Minibinder design against the addiction module toxin RelE

The target is the addiction module toxin RelE from Sphingobacteriales, or possibly one domain of it.

Target sequence: MHLEFLITEPFDNDMKSLLPVLQKRIKKTINSISGSLLNGKDKFTGRASMPHSFNLKDGLTSSLYLVEVGEGKKMIVAVDDDPIFDKLSLTLFRLVDNEKGDSVYKEIGQRLYKNQGLLK

Starting binder sequence: MYERVRIGDREFYLPSAVADSLRRLKDMSPEERARRLEPFQEVLRGAGVPPGEVALLADEIFEVFAAQ

Predicted starting complex, target first:
Amino acid sequence: MHLEFLITEPFDNDMKSLLPVLQKRIKKTINSISGSLLNGKDKFTGRASMPHSFNLKDGLTSSLYLVEVGEGKKMIVAVDDDPIFDKLSLTLFRLVDNEKGDSVYKEIGQRLYKNQGLLK
Amino acid sequence: MYERVRIGDREFYLPSAVADSLRRLKDMSPEERARRLEPFQEVLRGAGVPPGEVALLADEIFEVFAAQ
Repeated sequence: MHLEFLITEPFDNDMKSLLPVLQKRIKKTINSISGSLLNGKDKFTGRASMPHSFNLKDGLTSSLYLVEVGEGKKMIVAVDDDPIFDKLSLTLFRLVDNEKGDSVYKEIGQRLYKNQGLLK
Repeated sequence: MYERVRIGDREFYLPSAVADSLRRLKDMSPEERARRLEPFQEVLRGAGVPPGEVALLADEIFEVFAAQ
């Protein structure tokens, strides 16, 4: 099993807005803590949370996480299992200041699942 | 993340990563495609699809995404 990173344009723009030294540190942290997903234990080495619940149809559960990545930043990421090619796909949506994490997480999840027709 | 697929009157929700991989299978040889669909068939079995229906349902779902 391996990881696949899917970088969205908003996330790329968020990252590019930072000083290069901070970009490097955050990228290293993301790679390091994402490896824990392959071990099947603490998601993102215990740095992940789901600060809001989404009431989805048909017993479906959200795969959206809010993850501490250092330097006063959090990322919003979806983690999806693909047994066909034996991989976990990580979609990186945003990189935001810690204090904005909960609100941006909620906004992304609401938009994502509304667009998919999944909200009750 | 999910993608919806309809087979007859039923709706199924697949993780988007699975849907993307199903689309990728259209570019593979029939032999390799069959091998890669085996893990997806196991997902359908785990979801309660009767054993006699699993292979047909997996093929029907694959064909929906391959046509996109």

All structures and binding outcomes described here are computed predictions, and none has been measured.

Step 1. The starting binder, the first incumbent, receives Y2E, A17L, P39V and V43L. Its Y2 rests on target L60 and L118 and hydrogen bonds with T61 and Q116. Binder A17 touches target D80, while P39 and V43 meet target P83. If these substitutions were made, binding would probably be severely compromised. The variant cannot be placed reliably on the target. Putting a carboxylate where a ring lay against leucines is a plausible cost, though no substitution is isolated.

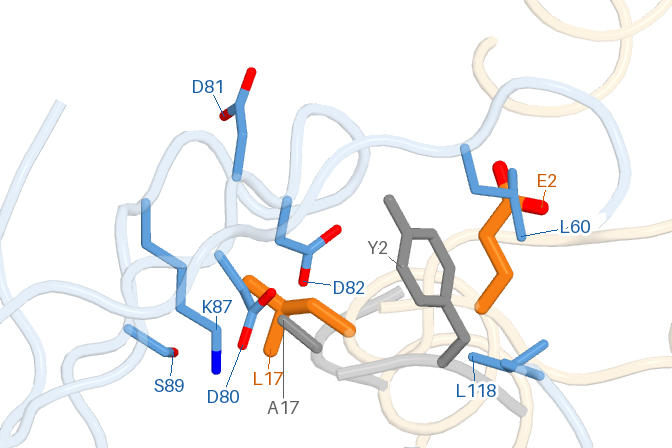
A17L and Y2E near target L60, D80 and L118, with old side chains gray, new ones orange and target residues blue. Only one of the repeated predictions is pictured each time, with dashes for its possible hydrogen bonds; the text counts only contacts that most of the models share.

Step 2. M1Q, Y2R and R24Y are applied together. Binder M1 lies against target T91, F93 and L112, Y2 against target L60 and L118, and R24 against target F85. From what the model says, this set likely diminishes binding greatly. No dependable complex emerges. Both N-terminal substitutions bring polar groups to a largely nonpolar surface, which may account for the loss.

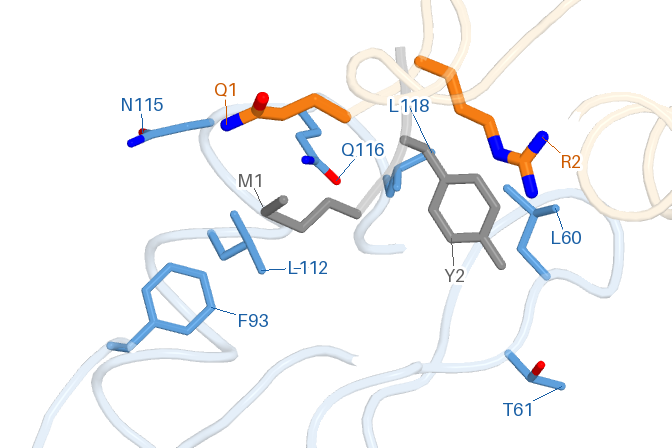
M1Q and Y2R, overlaid on the earlier design's pose, with target L60, F93, L112 and L118.

Step 3. The substitutions are A17Y, V18N, M28I and R36Y. Binder A17 touches target D80, V18 skims target D81 through I84, M28 meets target F85, and R36 covers target I84 and F85. Predicted binding with this set worsens sharply. The binder's position becomes uncertain, so contacts offer no explanation, although tyrosine may be too large for the space alanine occupied.

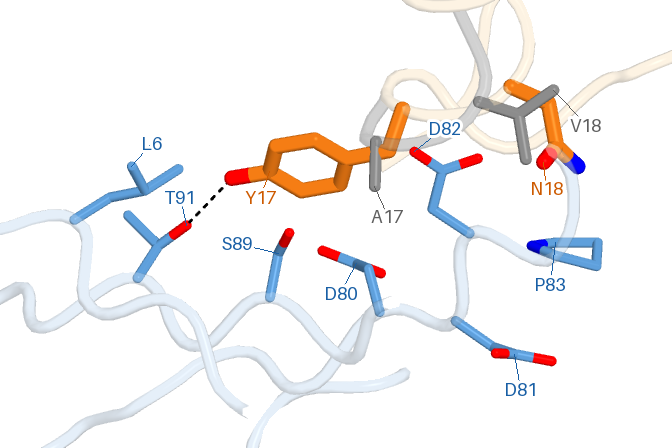
A17Y and V18N beside target D80, D81, D82 and P83.

Step 4. P15N replaces a proline in the binder's second strand that only grazes target D81. If this substitution were made, binding would probably be improved, and the variant becomes the incumbent. N15 settles against target D80 and hydrogen bonds to the backbone of D81. Proline has no hydrogen bond donor, so the gain plausibly comes from offering an amide to this polar stretch.

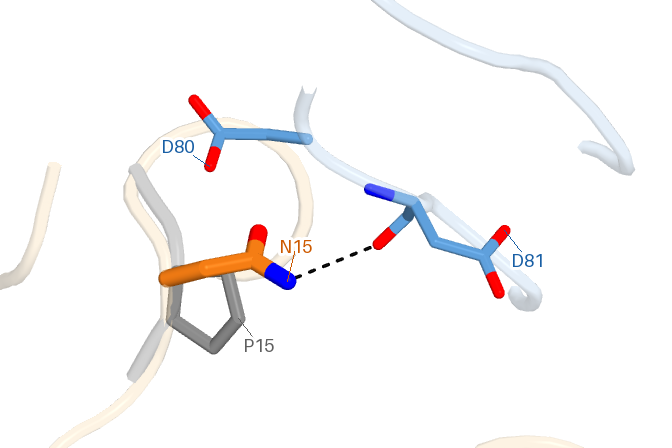
P15N beside target D80 and D81.

Step 5. Y13L, A17H and F40M alter binder residues that touch, respectively, target L60 and L118, target D80, and target I84. From what the model says, the combination likely weakens binding greatly. L13 now meets target D58, H17 reaches target L6, D80 and S89, and M40 has no lasting contact. Binder M1 loses its hold on target S63 and T91, and Y2 its bond to target T61. These distant losses suggest that the binder shifts and loosens its N-terminus.

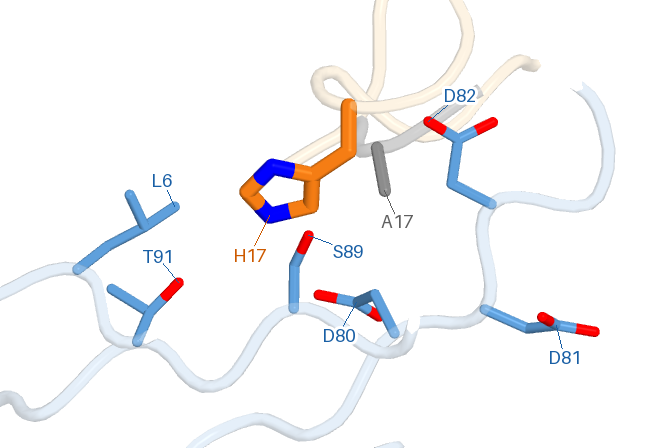
A17H with target L6, D80 and S89.

Step 6. M1L, Y13F, L22V and R36K are introduced. Binder M1 touches target T91 and L112, with a backbone hydrogen bond to S63. Y13 lies on target L60 and L118, L22 on target I84, and R36 on target I84 and F85, also bonding to the I84 backbone. Predicted binding with these substitutions improves, and all four are carried forward. L1 keeps the methionine's contacts and adds target A78, D80 and F93, including a backbone bond to D80. F13 and K36 preserve their predecessors' contacts, while V22 draws back from target I84. A better fit of branched leucine at position 1 is a reasonable guess, but the credit belongs to the set.

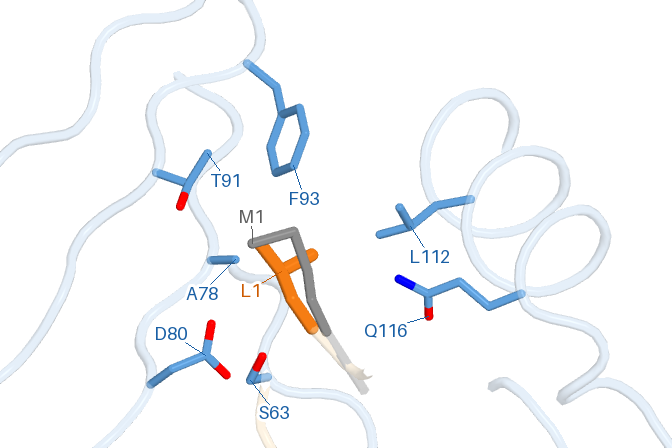
M1L among target S63, A78, D80, T91, F93 and L112.

Step 7. The substitutions are F13Y, V22S and L25I. Binder F13 rests on target L60 and L118; in the first helix, V22 brushes target I84, and L25 brushes I84 and F85. If these changes were made, binding would probably be badly compromised. No trustworthy bound arrangement is found. Earlier incumbents accommodate Y13, so suspicion falls more on the helix, where a polar serine and a beta-branched isoleucine could disturb the binder's own packing.

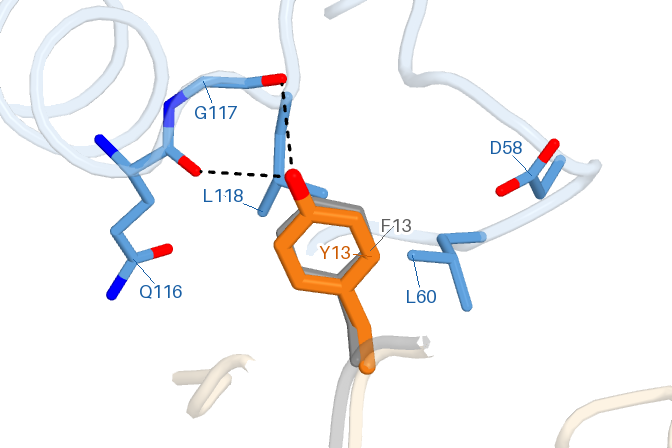
F13Y with target D58, L60 and L118.

Step 8. L1M, Y2F and F13D are combined. Binder L1 sits among target A78, D80, T91, F93 and L112. Y2 and F13 share target L60 and L118, and Y2 bonds to the target T61 backbone. From what the model says, the set likely diminishes binding. M1 no longer presses against target A78 or D80. F2 gains target Y113 but lacks the hydroxyl for the T61 bond, and D13 puts a negative charge near target D58. Any of these could contribute.

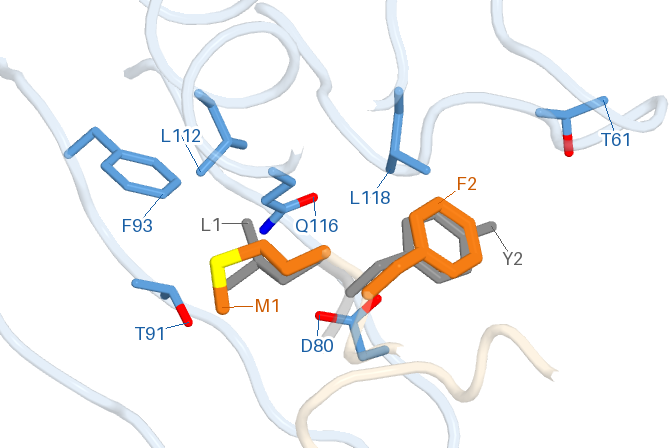
L1M and Y2F with target T61, D80, F93 and L118.

Step 9. K36I changes a lysine in the binder's second helix that lies along target I84 and F85 and hydrogen bonds to the I84 backbone. Predicted binding with K36I worsens sharply. I36 still touches both residues but cannot form the bond. Contacts also rearrange nearby: binder P39 leaves target I84, and F40 takes over from V43 on target P83. Nonpolar contact alone seems insufficient here, where the long lysine and arginine side chains can also donate to a backbone carbonyl.

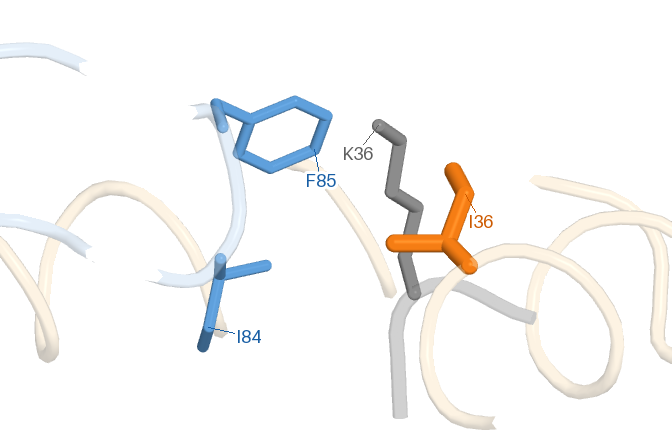
K36I against target I84 and F85.

Step 10. S21G removes a side chain in the binder's first helix that hydrogen bonds to target D82 and touches I84 and F85. If it were made, binding would probably be about the same, so the incumbent stays. G21 makes only faint contact, and binder N15 loses its bond to target D81, while binder A17 gains contact with target D82. Either the serine contributes little or the new contact offsets its loss.

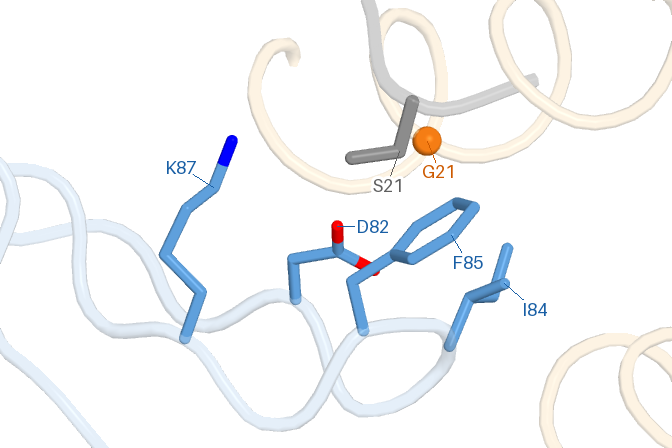
S21G with target D82, I84 and F85.

Step 11. V64K alters a residue in the binder's third helix that has no persistent contact with the target. From what the model says, it likely has little effect on binding, and it is not kept. K64 also stays clear of the target, which presumably explains why the added charge hardly matters.

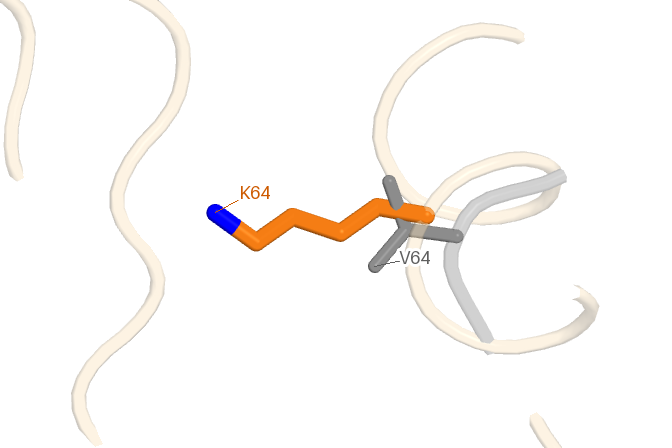
V64K, with no target residue close enough to be drawn.

Step 12. Y2R is tried alone. Binder Y2, in the first strand, lays its ring on target L60 and L118, bonds through its hydroxyl to the T61 backbone, and bonds through its own backbone to target Q116. Predicted binding with Y2R worsens drastically. The variant finds no convincing position on the target. Flexible, charged arginine is probably a poor replacement for a flat ring against leucines, and this substitution could have been enough to cause the loss in step 2.

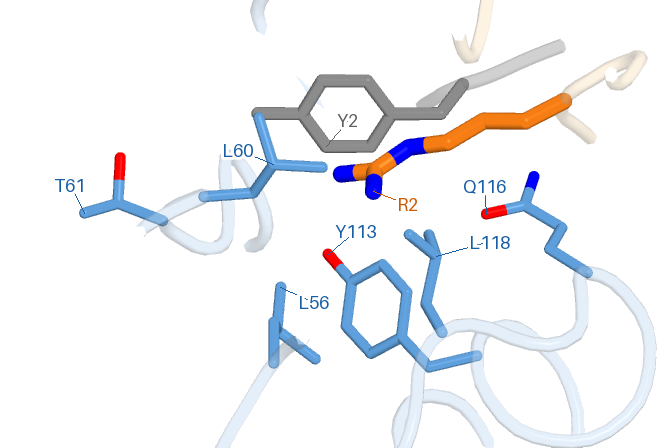
Y2R, overlaid on the earlier design's pose, with target L60, T61, Q116 and L118.

Step 13. S21G is combined with M28V and E60Q. Binder S21 contacts target D82, I84 and F85, the loop residue M28 touches target F85, and E60 in the third helix has no regular partner on the target. If these substitutions were made, binding would probably be improved, and all three enter the incumbent. G21 makes little contact, V28 keeps target F85, and Q60 stays off the interface. Binder A17 gains target D82, L25 gains target I84, and N15 moves its hydrogen bond from target D81 to D80. Since S21G alone is neutral, the gain appears to need at least one of its companions. The helix may sit closer, or removing a negative charge may suit this acidic site.

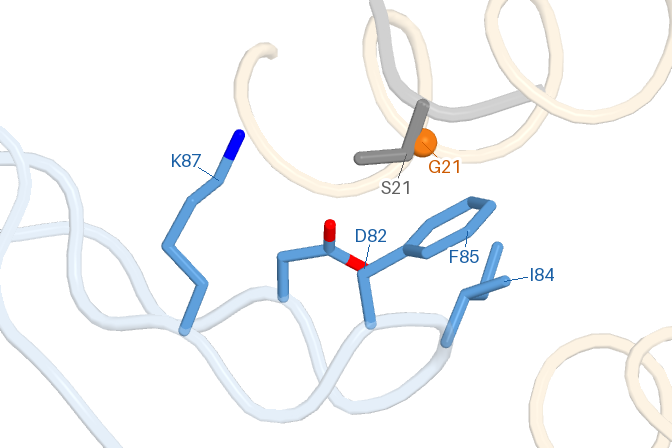
S21G near target D82, I84, F85 and K87.

Step 14. Y2L, R24P and F40L are applied. Binder Y2 engages target L60, T61, Q116 and L118, R24 lies on target F85 near the similarly charged K87, and F40 touches target I84. From what the model says, the set likely diminishes binding greatly. The complex is too uncertain for its contacts to be read. Leucine lacks the tyrosine's ring and hydroxyl, and proline may distort the first helix, but these effects cannot be separated.

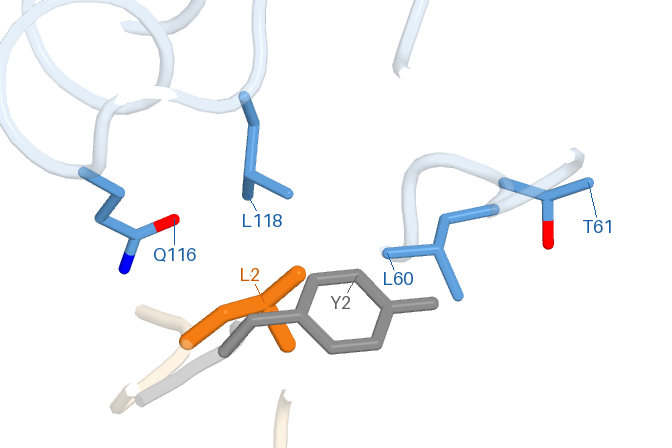
Y2L, overlaid on the earlier design's pose, with target L60, T61, Q116 and L118.

Step 15. Y2L is now joined by R24K and L25R. Binder Y2 has the same partners as before, R24 touches target F85, and L25 touches target I84 and F85. Predicted binding with this set worsens sharply. Again no reliable placement results. Y2L is shared with step 14 and may be responsible, though R25 also puts a charge where leucine met nonpolar side chains.

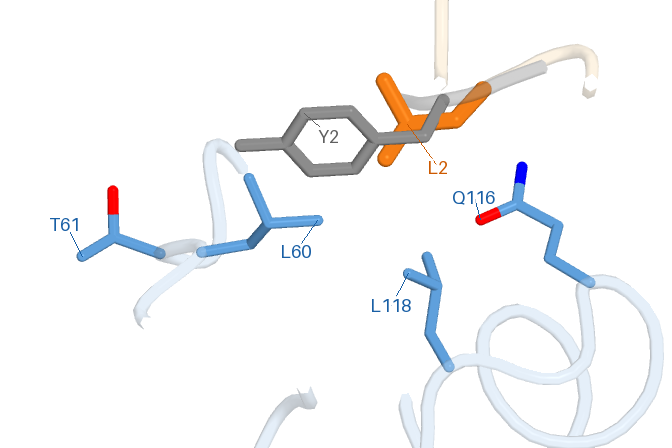
Y2L in this variant, superposed on the earlier design's pose, beside target L60, T61, Q116 and L118.

Step 16. The substitutions are L1M, Y2F and G21S. Binder L1 fills the site around target A78 and F93, Y2 spans target L60, T61 and L118, and G21 skims target D82, I84 and F85. If these changes were made, binding would probably be compromised. As in step 8, M1 gives up packing with target A78 and D80, and F2 gains target Y113 but loses the T61 bond. S21 regains its bond to target D82, while the adjustments of binder N15, A17 and L25 from step 13 reverse. The drop is milder than in variants with a nonaromatic residue at position 2, suggesting that the ring does part of the tyrosine's job.

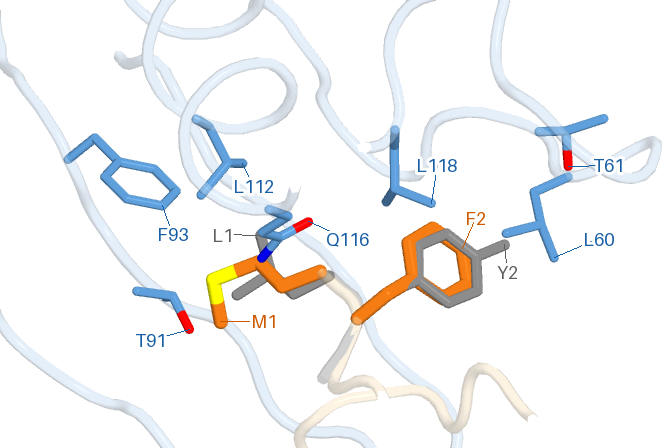
L1M and Y2F with target L60, T61, F93 and L112.

Step 17. V18Y enlarges a residue in the binder's first helix that lightly brushes target D81 through I84. From what the model says, it likely reduces binding by a large margin. Y18 presses on target P83 and I84, and binder V22 gains I84. However, binder F40 loses target I84, V28 loses target F85, and N15 switches its bond from target D80 back to D81. The bulky ring seems to win its contacts by displacing other residues from the target loop.

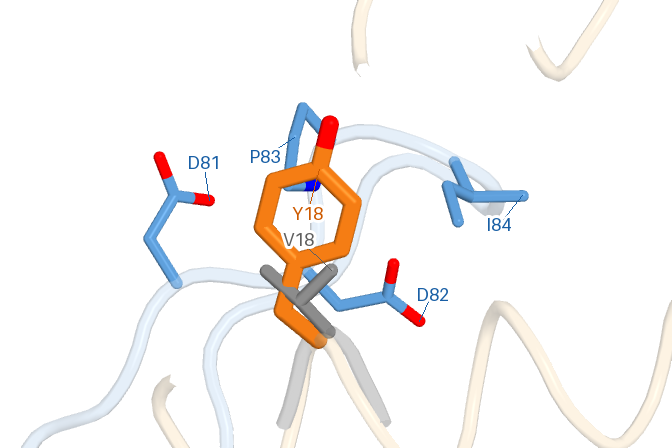
V18Y beside target D81, D82, P83 and I84.

Step 18. F13A removes the ring in the binder's second strand that rests on target L60 and L118. Predicted binding with F13A holds at about the same level, and the incumbent keeps F13. A13 scarcely reaches either leucine. The ring appears dispensable, perhaps because binder Y2 covers the same surface.

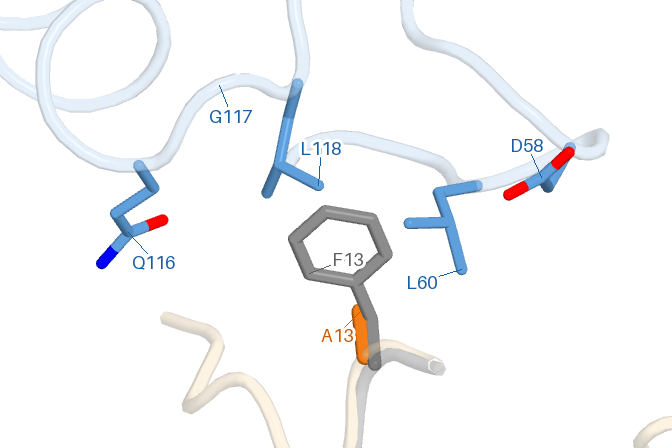
F13A with target D58, L60 and L118.

The best design is the incumbent from step 13, which is predicted to bind far better than the start and has a confidently modelled interface. It carries M1L, Y13F, P15N, S21G, L22V, M28V, R36K and E60Q.

Final binder sequence: LYERVRIGDREFFLNSAVADGVRRLKDVSPEERARKLEPFQEVLRGAGVPPGEVALLADQIFEVFAAQ

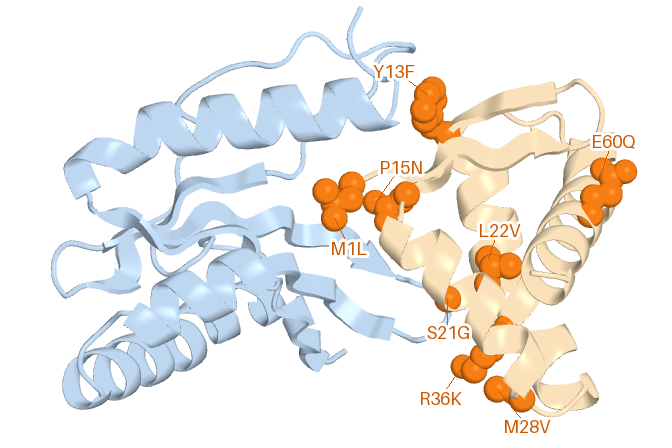
The final complex, with the target pale blue, the binder pale orange and side chains that differ from the start as orange spheres.

The predictions favor a binder anchored by its N-terminus. Position 2 is best served by tyrosine, with its ring on target L60 and L118 and its hydroxyl bonded to the T61 backbone. At position 1 they favor a nonpolar side chain against target A78, T91, F93 and L112, with leucine apparently ahead of methionine, although that exchange is never made alone. At position 15, asparagine is preferred to proline and offers a hydrogen bond to target D80 or D81.

Around target P83, I84 and F85, the predictions favor a long hydrogen bond donor such as lysine at binder position 36. Binder L25, V28, P39, F40 and V43 supply nonpolar contact to this loop, though their separate contributions are untested. Binder position 21 accepts serine or glycine, position 13 can do without its ring, and position 64 tolerates lysine. The clearest things to avoid are arginine at position 2, a residue such as isoleucine that cannot make the hydrogen bond at 36, and a bulky ring at 18. On weaker evidence from combined substitutions, the predictions also disfavor other replacements of Y2, large side chains at 17, and an acid at 13 next to target D58.